# Fitting a helical minibinder to FadA

How does a small protein grip a surface where oily and charged side chains lie side by side? It must cover the hydrophobic ones without cutting the charged ones off from water or a polar partner. That is the problem posed by this largely helical site on the adhesion protein FadA from Sebaldella.

Target sequence: MRKLLICFMICLSAGSYAYTRTSTITKEAEKIEKAEEQRKDRLSRRKDKLESELAELLKNYNSRVEITEKLKMDSEVRWYRDEYKEILKKYESVQDNLEKEIEKKERELAIVNRGLGISAEEITEE

The binder has 64 residues, with two helices joined by a loop.

Starting sequence: SKELKKKEKRLQKEIKKNMRKFAKLDREGEEEEKPSPKLRKKLKKVMERILDLFQEEQKVVIKQ

Folding the sequences together gives this model.
């Protein structure tokens, strides 16, 4: 009983001071919230762009897998395998460059997702 | 950009056209026990063309 009364008296005597400080704190909180919304909006737009770019890179990469695999098989068994081996090296270089760009975009996306508070576990379970 | 998207679509059409050529030449070579030097040369040219188109398309896709 006495402890509750003391806490109540402390709250009452601080009311005038708290009102003034509460108004200032509320304005600062609104500035922080607005800045955070702007940051999240920028990150969300970057995420959408990165996802779109990654989708295009993966589409291009996947569309080439069939011909690359056929060239690998043909280079081992066909009468024209020496010609295929020369050209296969160049195709593999093209695919390697694309893989590196995909990995770069995936790393950039992971950074953006971390900035948005999205964990790898949340992404995986969805 | 719009210009890069148009270029990508043109390259994809050329790739598809040359992949059909490749498939036709590959089938002709499979039907022959010993493909002629002329057929081998044609096949190599189509493969080199496809590689050039892949490299150009890759540059366009990465720029986007």
């Amino acid at each position: 009983m006495r402890k509750l009364l003391i806490c109540f008296m402390i709250c009452l005597s601080a009311g005038s001071y708290a009102y003034t400080r509460t108004s200032t704190i509320t304005k600062e909180a609104e500035k922080i919230e607005k800045a955070e919304e702007q940051r999240k909006d920028r990150l969300s737009r970057r995420k959408d762009k990165l996802e779109s770019e990654l989708a295009e890179l993966l589409k291009n990469y996947n569309s080439r897998v069939e011909i690359t695999e056929k060239l690998k098989m043909d280079s081992e068994v066909r009468w024209y395998r020496d010609e295929y081996k020369e050209i296969l090296k160049k195709y593999e270089s093209v695919q390697d460059n694309l893989e590196k760009e995909i990995e770069k975009k995936e790393r950039e996306l992971a950074i953006v997702n971390r900035g948005l508070g999205i964990s790898a576990e949340e992404i995986t379970e969805e | 950009s719009k210009e890069l998207k148009k270029k990508e679509k043109r390259l994809q059409k050329e790739i598809k056209k040359n992949m059909r050529k490749f498939a036709k030449l590959d089938r002709e070579g499979e039907e022959e026990e010993k493909p002629s030097p002329k057929l081998r040369k044609k096949l190599k040219k189509v493969m080199e063309r496809i590689l050039d188109l892949f490299q150009e398309e890759q540059k366009v896709v990465i720029k986007q």

All structures and effects on binding described here are computed, and none is measured in a laboratory. Each trial mutates the current lead, which at first is the starting design.

## Along the binder's helices

What is the verdict on aspartate in place of Leu51? It is predicted to be detrimental and is set aside. This second-helix leucine rests against the target's Lys90 and Tyr91, and its backbone hydrogen bonds to that tyrosine. The mutant cannot be placed reliably, so its contacts are unknown, but a carboxylate may be costly to bury here.

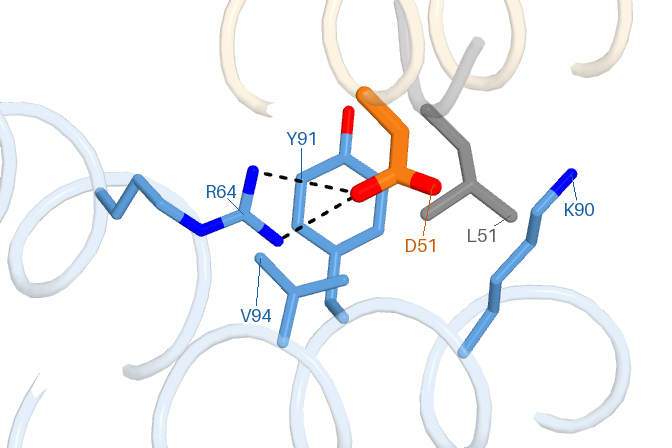
Aspartate in place of Leu51, with the old side chain gray, the new one orange, and target residues including Lys90 and Tyr91 blue. Only one of the repeated predictions is pictured each time, with dashes for its possible hydrogen bonds; the description keeps to bonds found in a majority of the models.

Is it true that glutamine in place of Glu8, tryptophan in place of Met19 and leucine in place of Met47 would leave binding unaffected? No, predicted binding rises, and all three enter the current lead. On the first helix, Gln8 removes a negative charge near the target's Glu56, while Trp19 lies against target Ile67 and Lys70, where methionine only grazed Ile67. On the second, Leu47 keeps methionine's partners and adds target Leu71. Less repulsion and fuller packing could both contribute, but their shares cannot be separated.

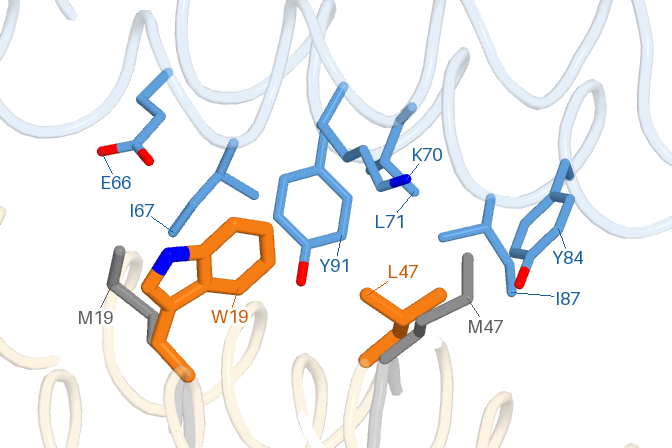
Leucine in place of Met47 and tryptophan in place of Met19, with target Ile67, Lys70, Leu71 and Ile87.

Does tryptophan in place of Asp26 leave binding unchanged? No, modelled binding goes down, so aspartate stays. From the first helix it forms salt bridges with the target's Lys70 and Arg78, despite the like charge of target Asp74 nearby. Tryptophan leans on Asp74 but gives up both bridges, apparently a poor exchange.

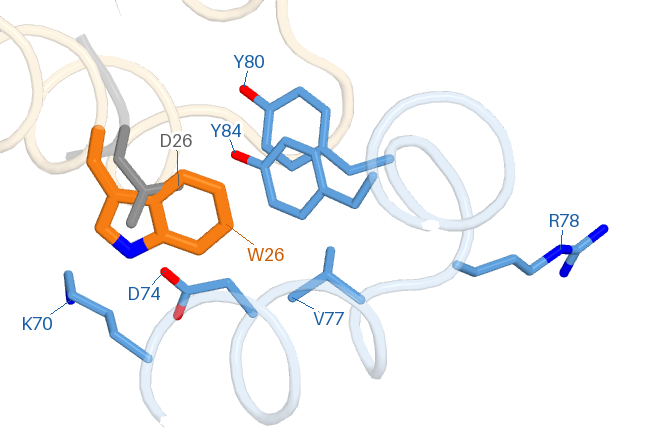
Tryptophan in place of Asp26, with target Lys70, Asp74 and Arg78.

If we introduce tyrosine in place of Glu57, should we expect the binder to improve? No, expect a large decline, and the current lead stands. This second-helix glutamate pairs with the target's Arg64 and hydrogen bonds to its Asn60. Tyrosine instead contacts target Glu56 and Asn60, while the binder's Ile50 and Leu51 each lose an interaction with target Tyr91. The ring may both cost a charge pair and unsettle the helix's fit.

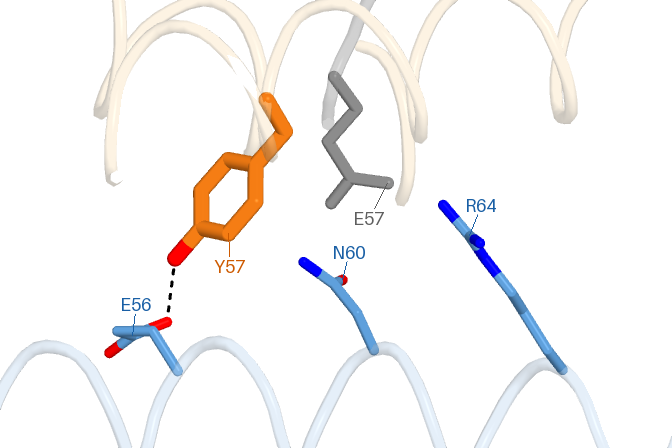
Tyrosine in place of Glu57, with target Glu56, Asn60 and Arg64.

How does predicted affinity change with asparagine in place of Gln58? It rises sharply, and the mutation is carried forward. Both amides hydrogen bond to the target's Arg64, but asparagine, one carbon shorter, also bonds to the backbone of target Val94. The shorter reach seems to seat the amide between these partners, although the neighbouring binder residue Glu57 loses its hydrogen bond to target Asn60.

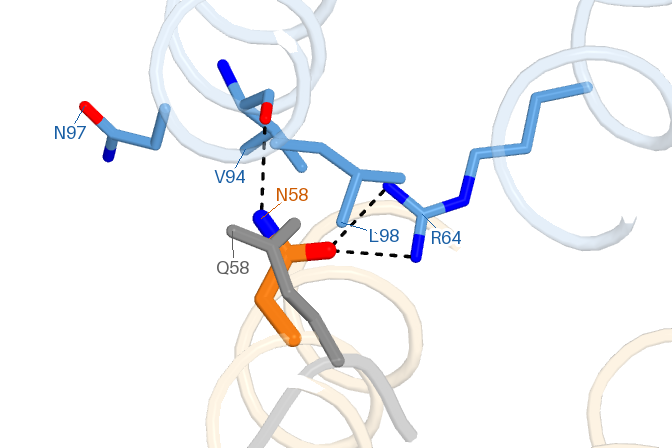
Asparagine in place of Gln58, with target Arg64, Val94 and Leu98.

## Around the target's tyrosines

What is the verdict on tryptophan in place of Phe54? The predicted effect is detrimental, so phenylalanine remains. Its ring extends from the second helix to the target's Arg64, Ile67 and Tyr91. Tryptophan trades Ile67 for target Val94, and first-helix contacts rearrange, breaking the bridge from binder Asp26 to target Lys70. The larger ring may not fit without disturbing its surroundings.

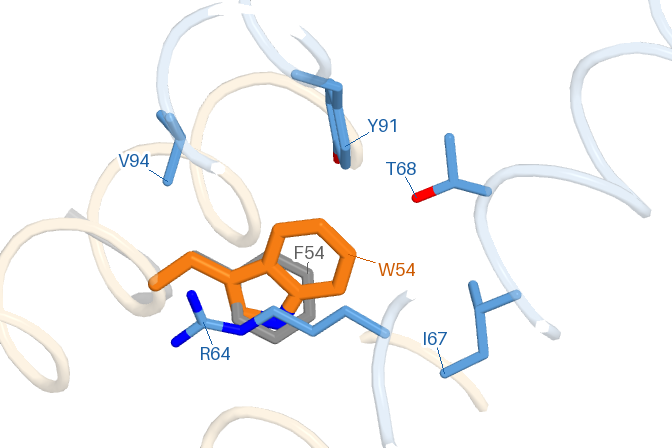
Tryptophan in place of Phe54, with target Arg64, Ile67, Tyr91 and Val94.

Is it true that phenylalanine in place of Lys44 would leave binding unaffected? No, binding is predicted to rise, and Phe44 joins the current lead. Lysine at this second-helix position hardly reaches the target's Ile87, whereas the ring settles against target Glu83, Tyr84 and Ile87. The binder's loop also gains backbone hydrogen bonds to target Trp79 and Tyr80. Covering more nonpolar surface is a likely reason for the gain.

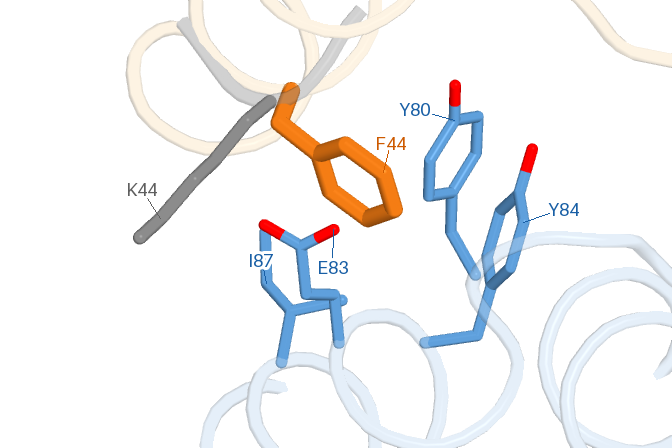
Phenylalanine in place of Lys44, with target Glu83, Tyr84 and Ile87.

Do phenylalanine in place of Lys34, tyrosine in place of Phe54 and glutamine in place of Glu57 leave binding unchanged? Yes, computed binding is about the same, and none is adopted. In the loop, Phe34 gives up lysine's contact with target Trp79 and only brushes target Tyr80. Tyr54 loses target Ile67, while Gln57 replaces the salt bridge with hydrogen bonds to target Asn60 and Arg64. Each change may be mild, or gains and losses may cancel.

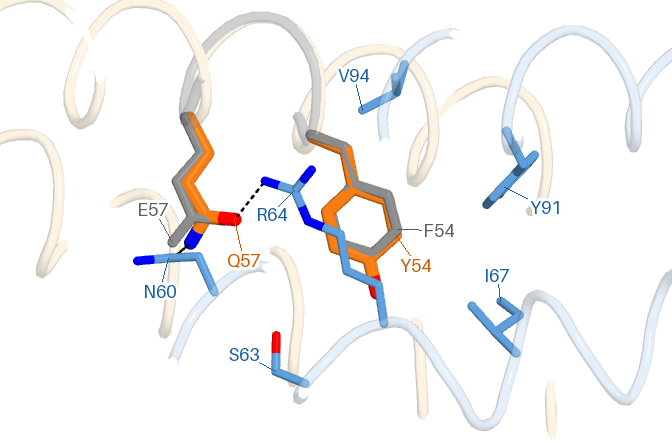
Tyrosine in place of Phe54 and glutamine in place of Glu57, with target Asn60, Arg64, Ile67 and Tyr91.

If we introduce lysine in place of Glu30, should we expect an improvement? No, expect no meaningful change, and Glu30 is retained. Near the end of the first helix, glutamate pairs with the target's Arg78, while lysine finds no lasting partner. That bridge seems to add little, as is common for charge pairs exposed to water.

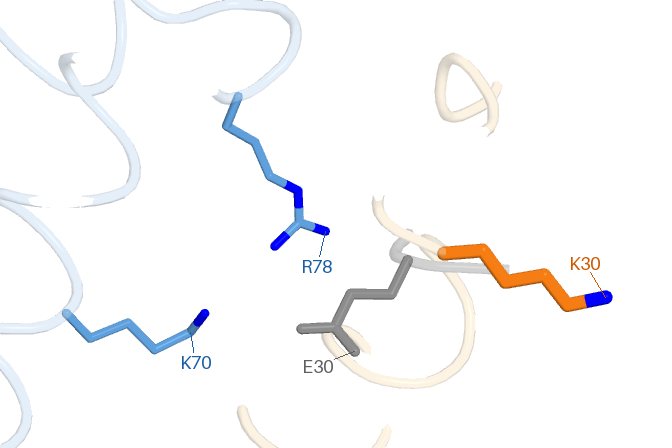
Lysine in place of Glu30, with target Lys70 and Arg78.

What happens to predicted affinity with alanine in place of Leu51? It holds steady, and the current lead keeps leucine. Alanine still touches the target's Lys90 and Tyr91, and among other small shifts, binder Asp52 gains a salt bridge to that lysine. Set beside the aspartate result, this suggests that nonpolar character matters more here than size.

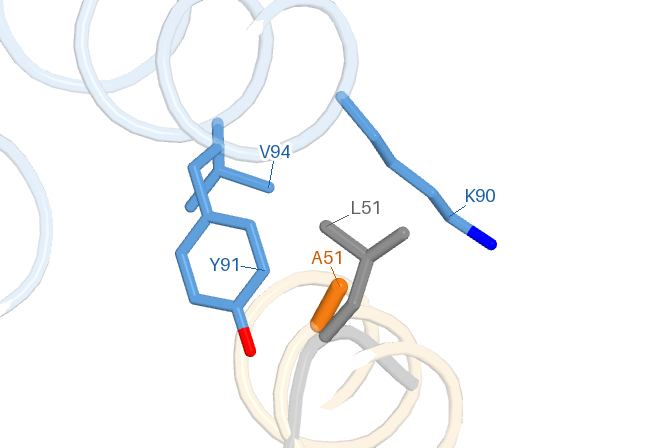
Alanine in place of Leu51, with target Lys90, Tyr91 and Val94.

What is the verdict on valine in place of Leu43? It is neutral in the prediction and is not taken up. This second-helix leucine lies against the target's Tyr84, which the shorter valine scarcely reaches. The contact seems dispensable on its own, perhaps because binder Phe44 covers the same tyrosine.

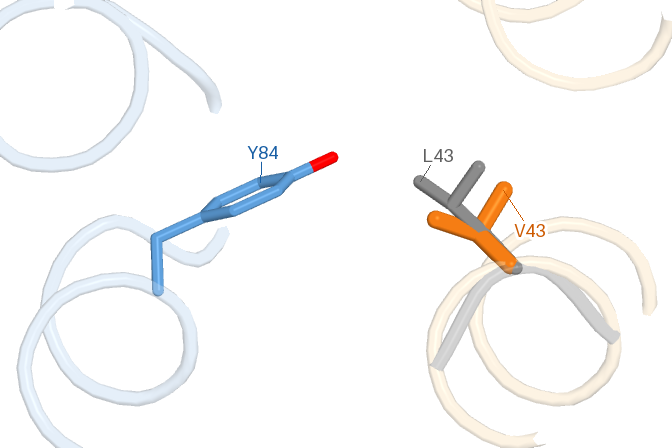
Valine in place of Leu43, with target Tyr84.

Is it true that lysine in place of Pro35, histidine in place of Phe44 and arginine in place of Leu51 would leave binding unaffected? No, predicted binding drops steeply, and all three are discarded. In the current lead, the loop proline nestles against the target's Trp79 and Tyr80, Phe44 covers its Tyr84 and Ile87, and Leu51 meets its Tyr91. Making all three more polar plausibly weakens this packing, but the mutant has no dependable bound structure to show which change matters.

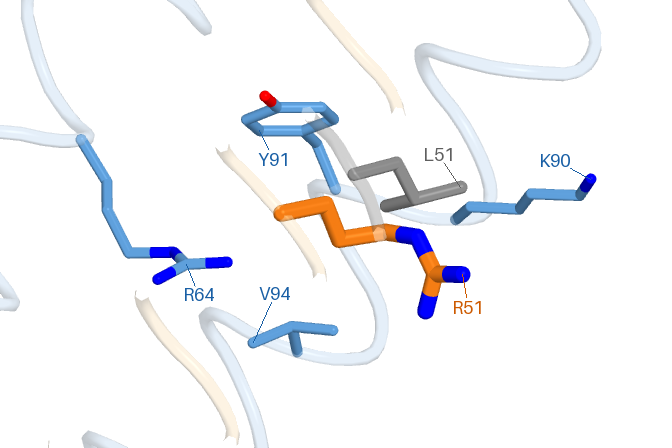
Arginine in place of Leu51, with target Lys90, Tyr91 and Val94.

## Where polar and nonpolar patches meet

Do valine in place of Phe44, valine in place of Leu47 and glutamate in place of Asn58 leave binding unchanged? No, modelled binding goes far down, and the current lead stands. Val44 loses the target's Tyr84, although Val47 picks it up. Glu58 turns to target Asn97, abandoning the hydrogen bonds to target Arg64 and Val94. Smaller hydrophobic groups and the missing amide are both plausible causes.

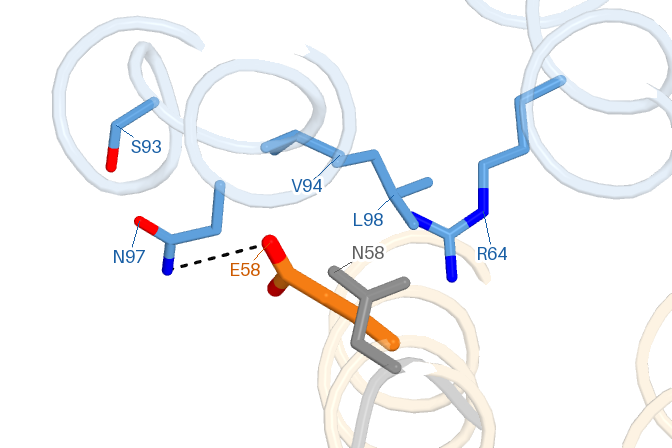
Glutamate in place of Asn58, with target Arg64, Val94 and Asn97.

If we introduce glutamate in place of Phe22, tyrosine in place of Arg40 and threonine in place of Glu57, should we expect an improvement? No, expect a decline, so none is kept. On the first helix, Phe22 rests on the target's Lys70, whereas Glu22 forms salt bridges with both that lysine and target Arg78, close to the target's negative Asp74. Tyr40 loses arginine's bridge to target Glu83, and Thr57 loses the one to target Arg64. The whole binder also shifts, so the new charge pairs may simply fail to repay what is disrupted.

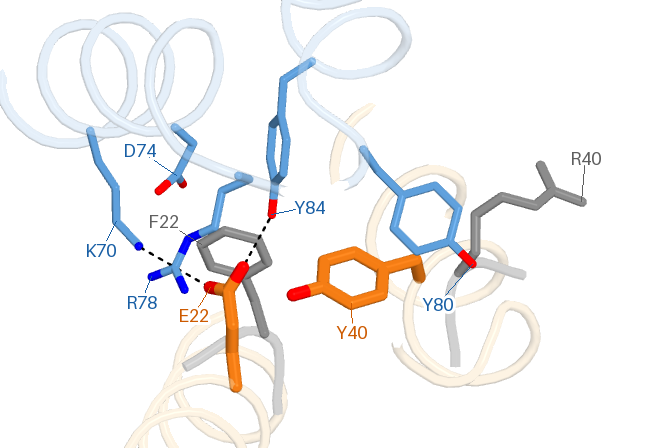
Glutamate in place of Phe22 and tyrosine in place of Arg40, with the old binder overlaid on the new pose beside target Lys70, Arg78, Tyr80 and Tyr84.

How does predicted affinity respond to glutamate in place of Asp26 and alanine in place of both Leu43 and Leu51? It falls, and the current lead is unchanged. Glu26 keeps the bridges to target Lys70 and Arg78 but no longer lies snugly against the lysine. Ala43 loses target Tyr84, while Ala51 preserves its packing. Since Ala51 is tolerated alone, suspicion falls on the other two mutations or on the combination.

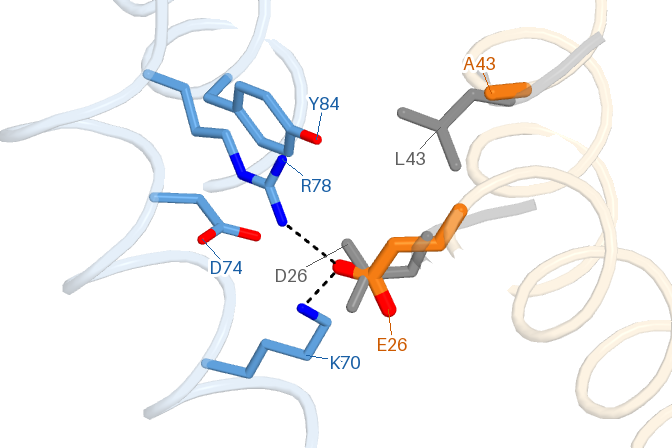
Glutamate in place of Asp26 and alanine in place of Leu43, with target Lys70, Arg78 and Tyr84.

What is the verdict on phenylalanine in place of Asn58? It is computed to be detrimental, and asparagine stays. The ring lies against the target's Asn97, Leu98 and Glu101 but cannot make the amide's hydrogen bonds to target Arg64 and the Val94 backbone. Added packing apparently does not replace well-placed polar bonds.

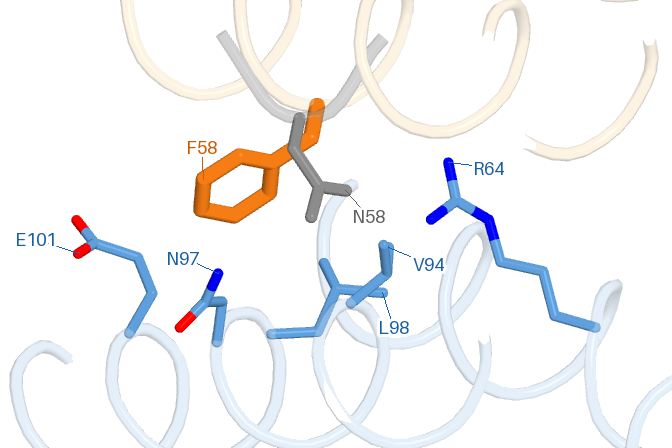
Phenylalanine in place of Asn58, with target Arg64, Val94, Asn97, Leu98 and Glu101.

Is it true that lysine in place of Leu47 would leave binding unaffected? No, a large drop is predicted, and leucine is retained. Leucine sits between the target's Leu71 and Ile87. Lysine keeps the first contact and reaches target Asp74 for a salt bridge, but loses Ile87 and the backbone hydrogen bond to target Tyr91. Bringing a charge into this oily patch probably costs more than the bridge returns.

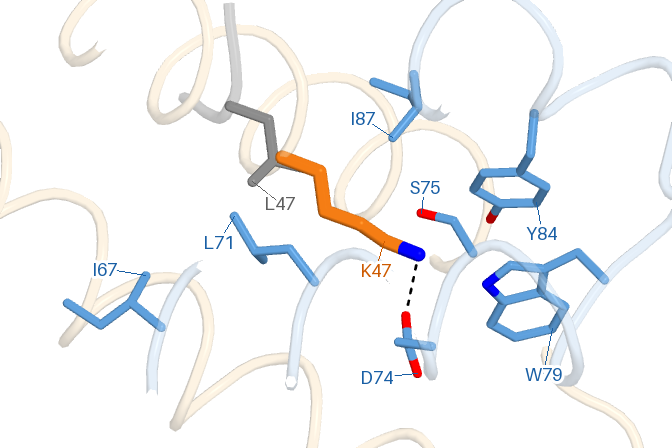
Lysine in place of Leu47, with target Leu71, Asp74 and Ile87.

## The whole interface

The best design carries Gln8, Trp19, Phe44, Leu47 and Asn58. It is predicted to bind far better than the starting design, and its interface is modelled with confidence.

Final sequence: SKELKKKQKRLQKEIKKNWRKFAKLDREGEEEEKPSPKLRKKLFKVLERILDLFQEENKVVIKQ

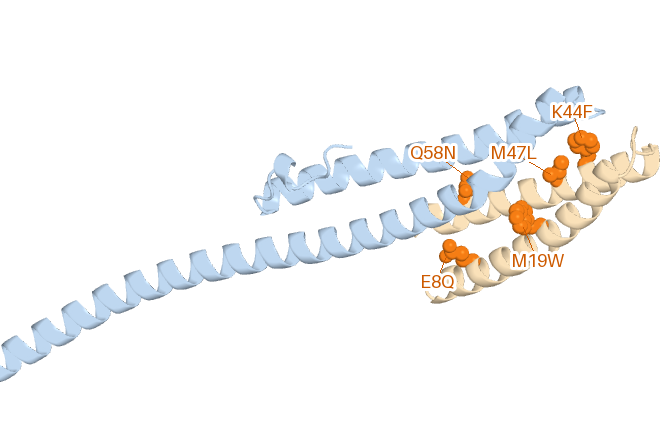
The final complex, with the target pale blue, the binder pale orange and side chains that differ from the start as orange spheres.

The predictions favor a hydrophobic stripe along the binder's second helix, where Phe44, Leu47 and Phe54 cover the target's Ile67, Leu71, Tyr84, Ile87 and Tyr91. Binder position 51 accepts leucine or alanine, and position 43 accepts leucine or valine. Gln8 and Trp19 are supported only as a group with Leu47.

Around this stripe, the predictions favor polar groups of suitable reach. Binder position 58 does best with a short amide linking target Arg64 to the Val94 backbone, and position 26 with aspartate facing target Lys70 and Arg78. Position 57 suits glutamate, or possibly glutamine, beside target Arg64. The bridge from binder Glu30 appears optional.

They disfavor charge at binder positions 47 and 51, aromatic rings at 26, 57 and 58, and tryptophan at 54. Against this target, a new salt bridge or a larger ring is not expected to help if it displaces a well-matched contact.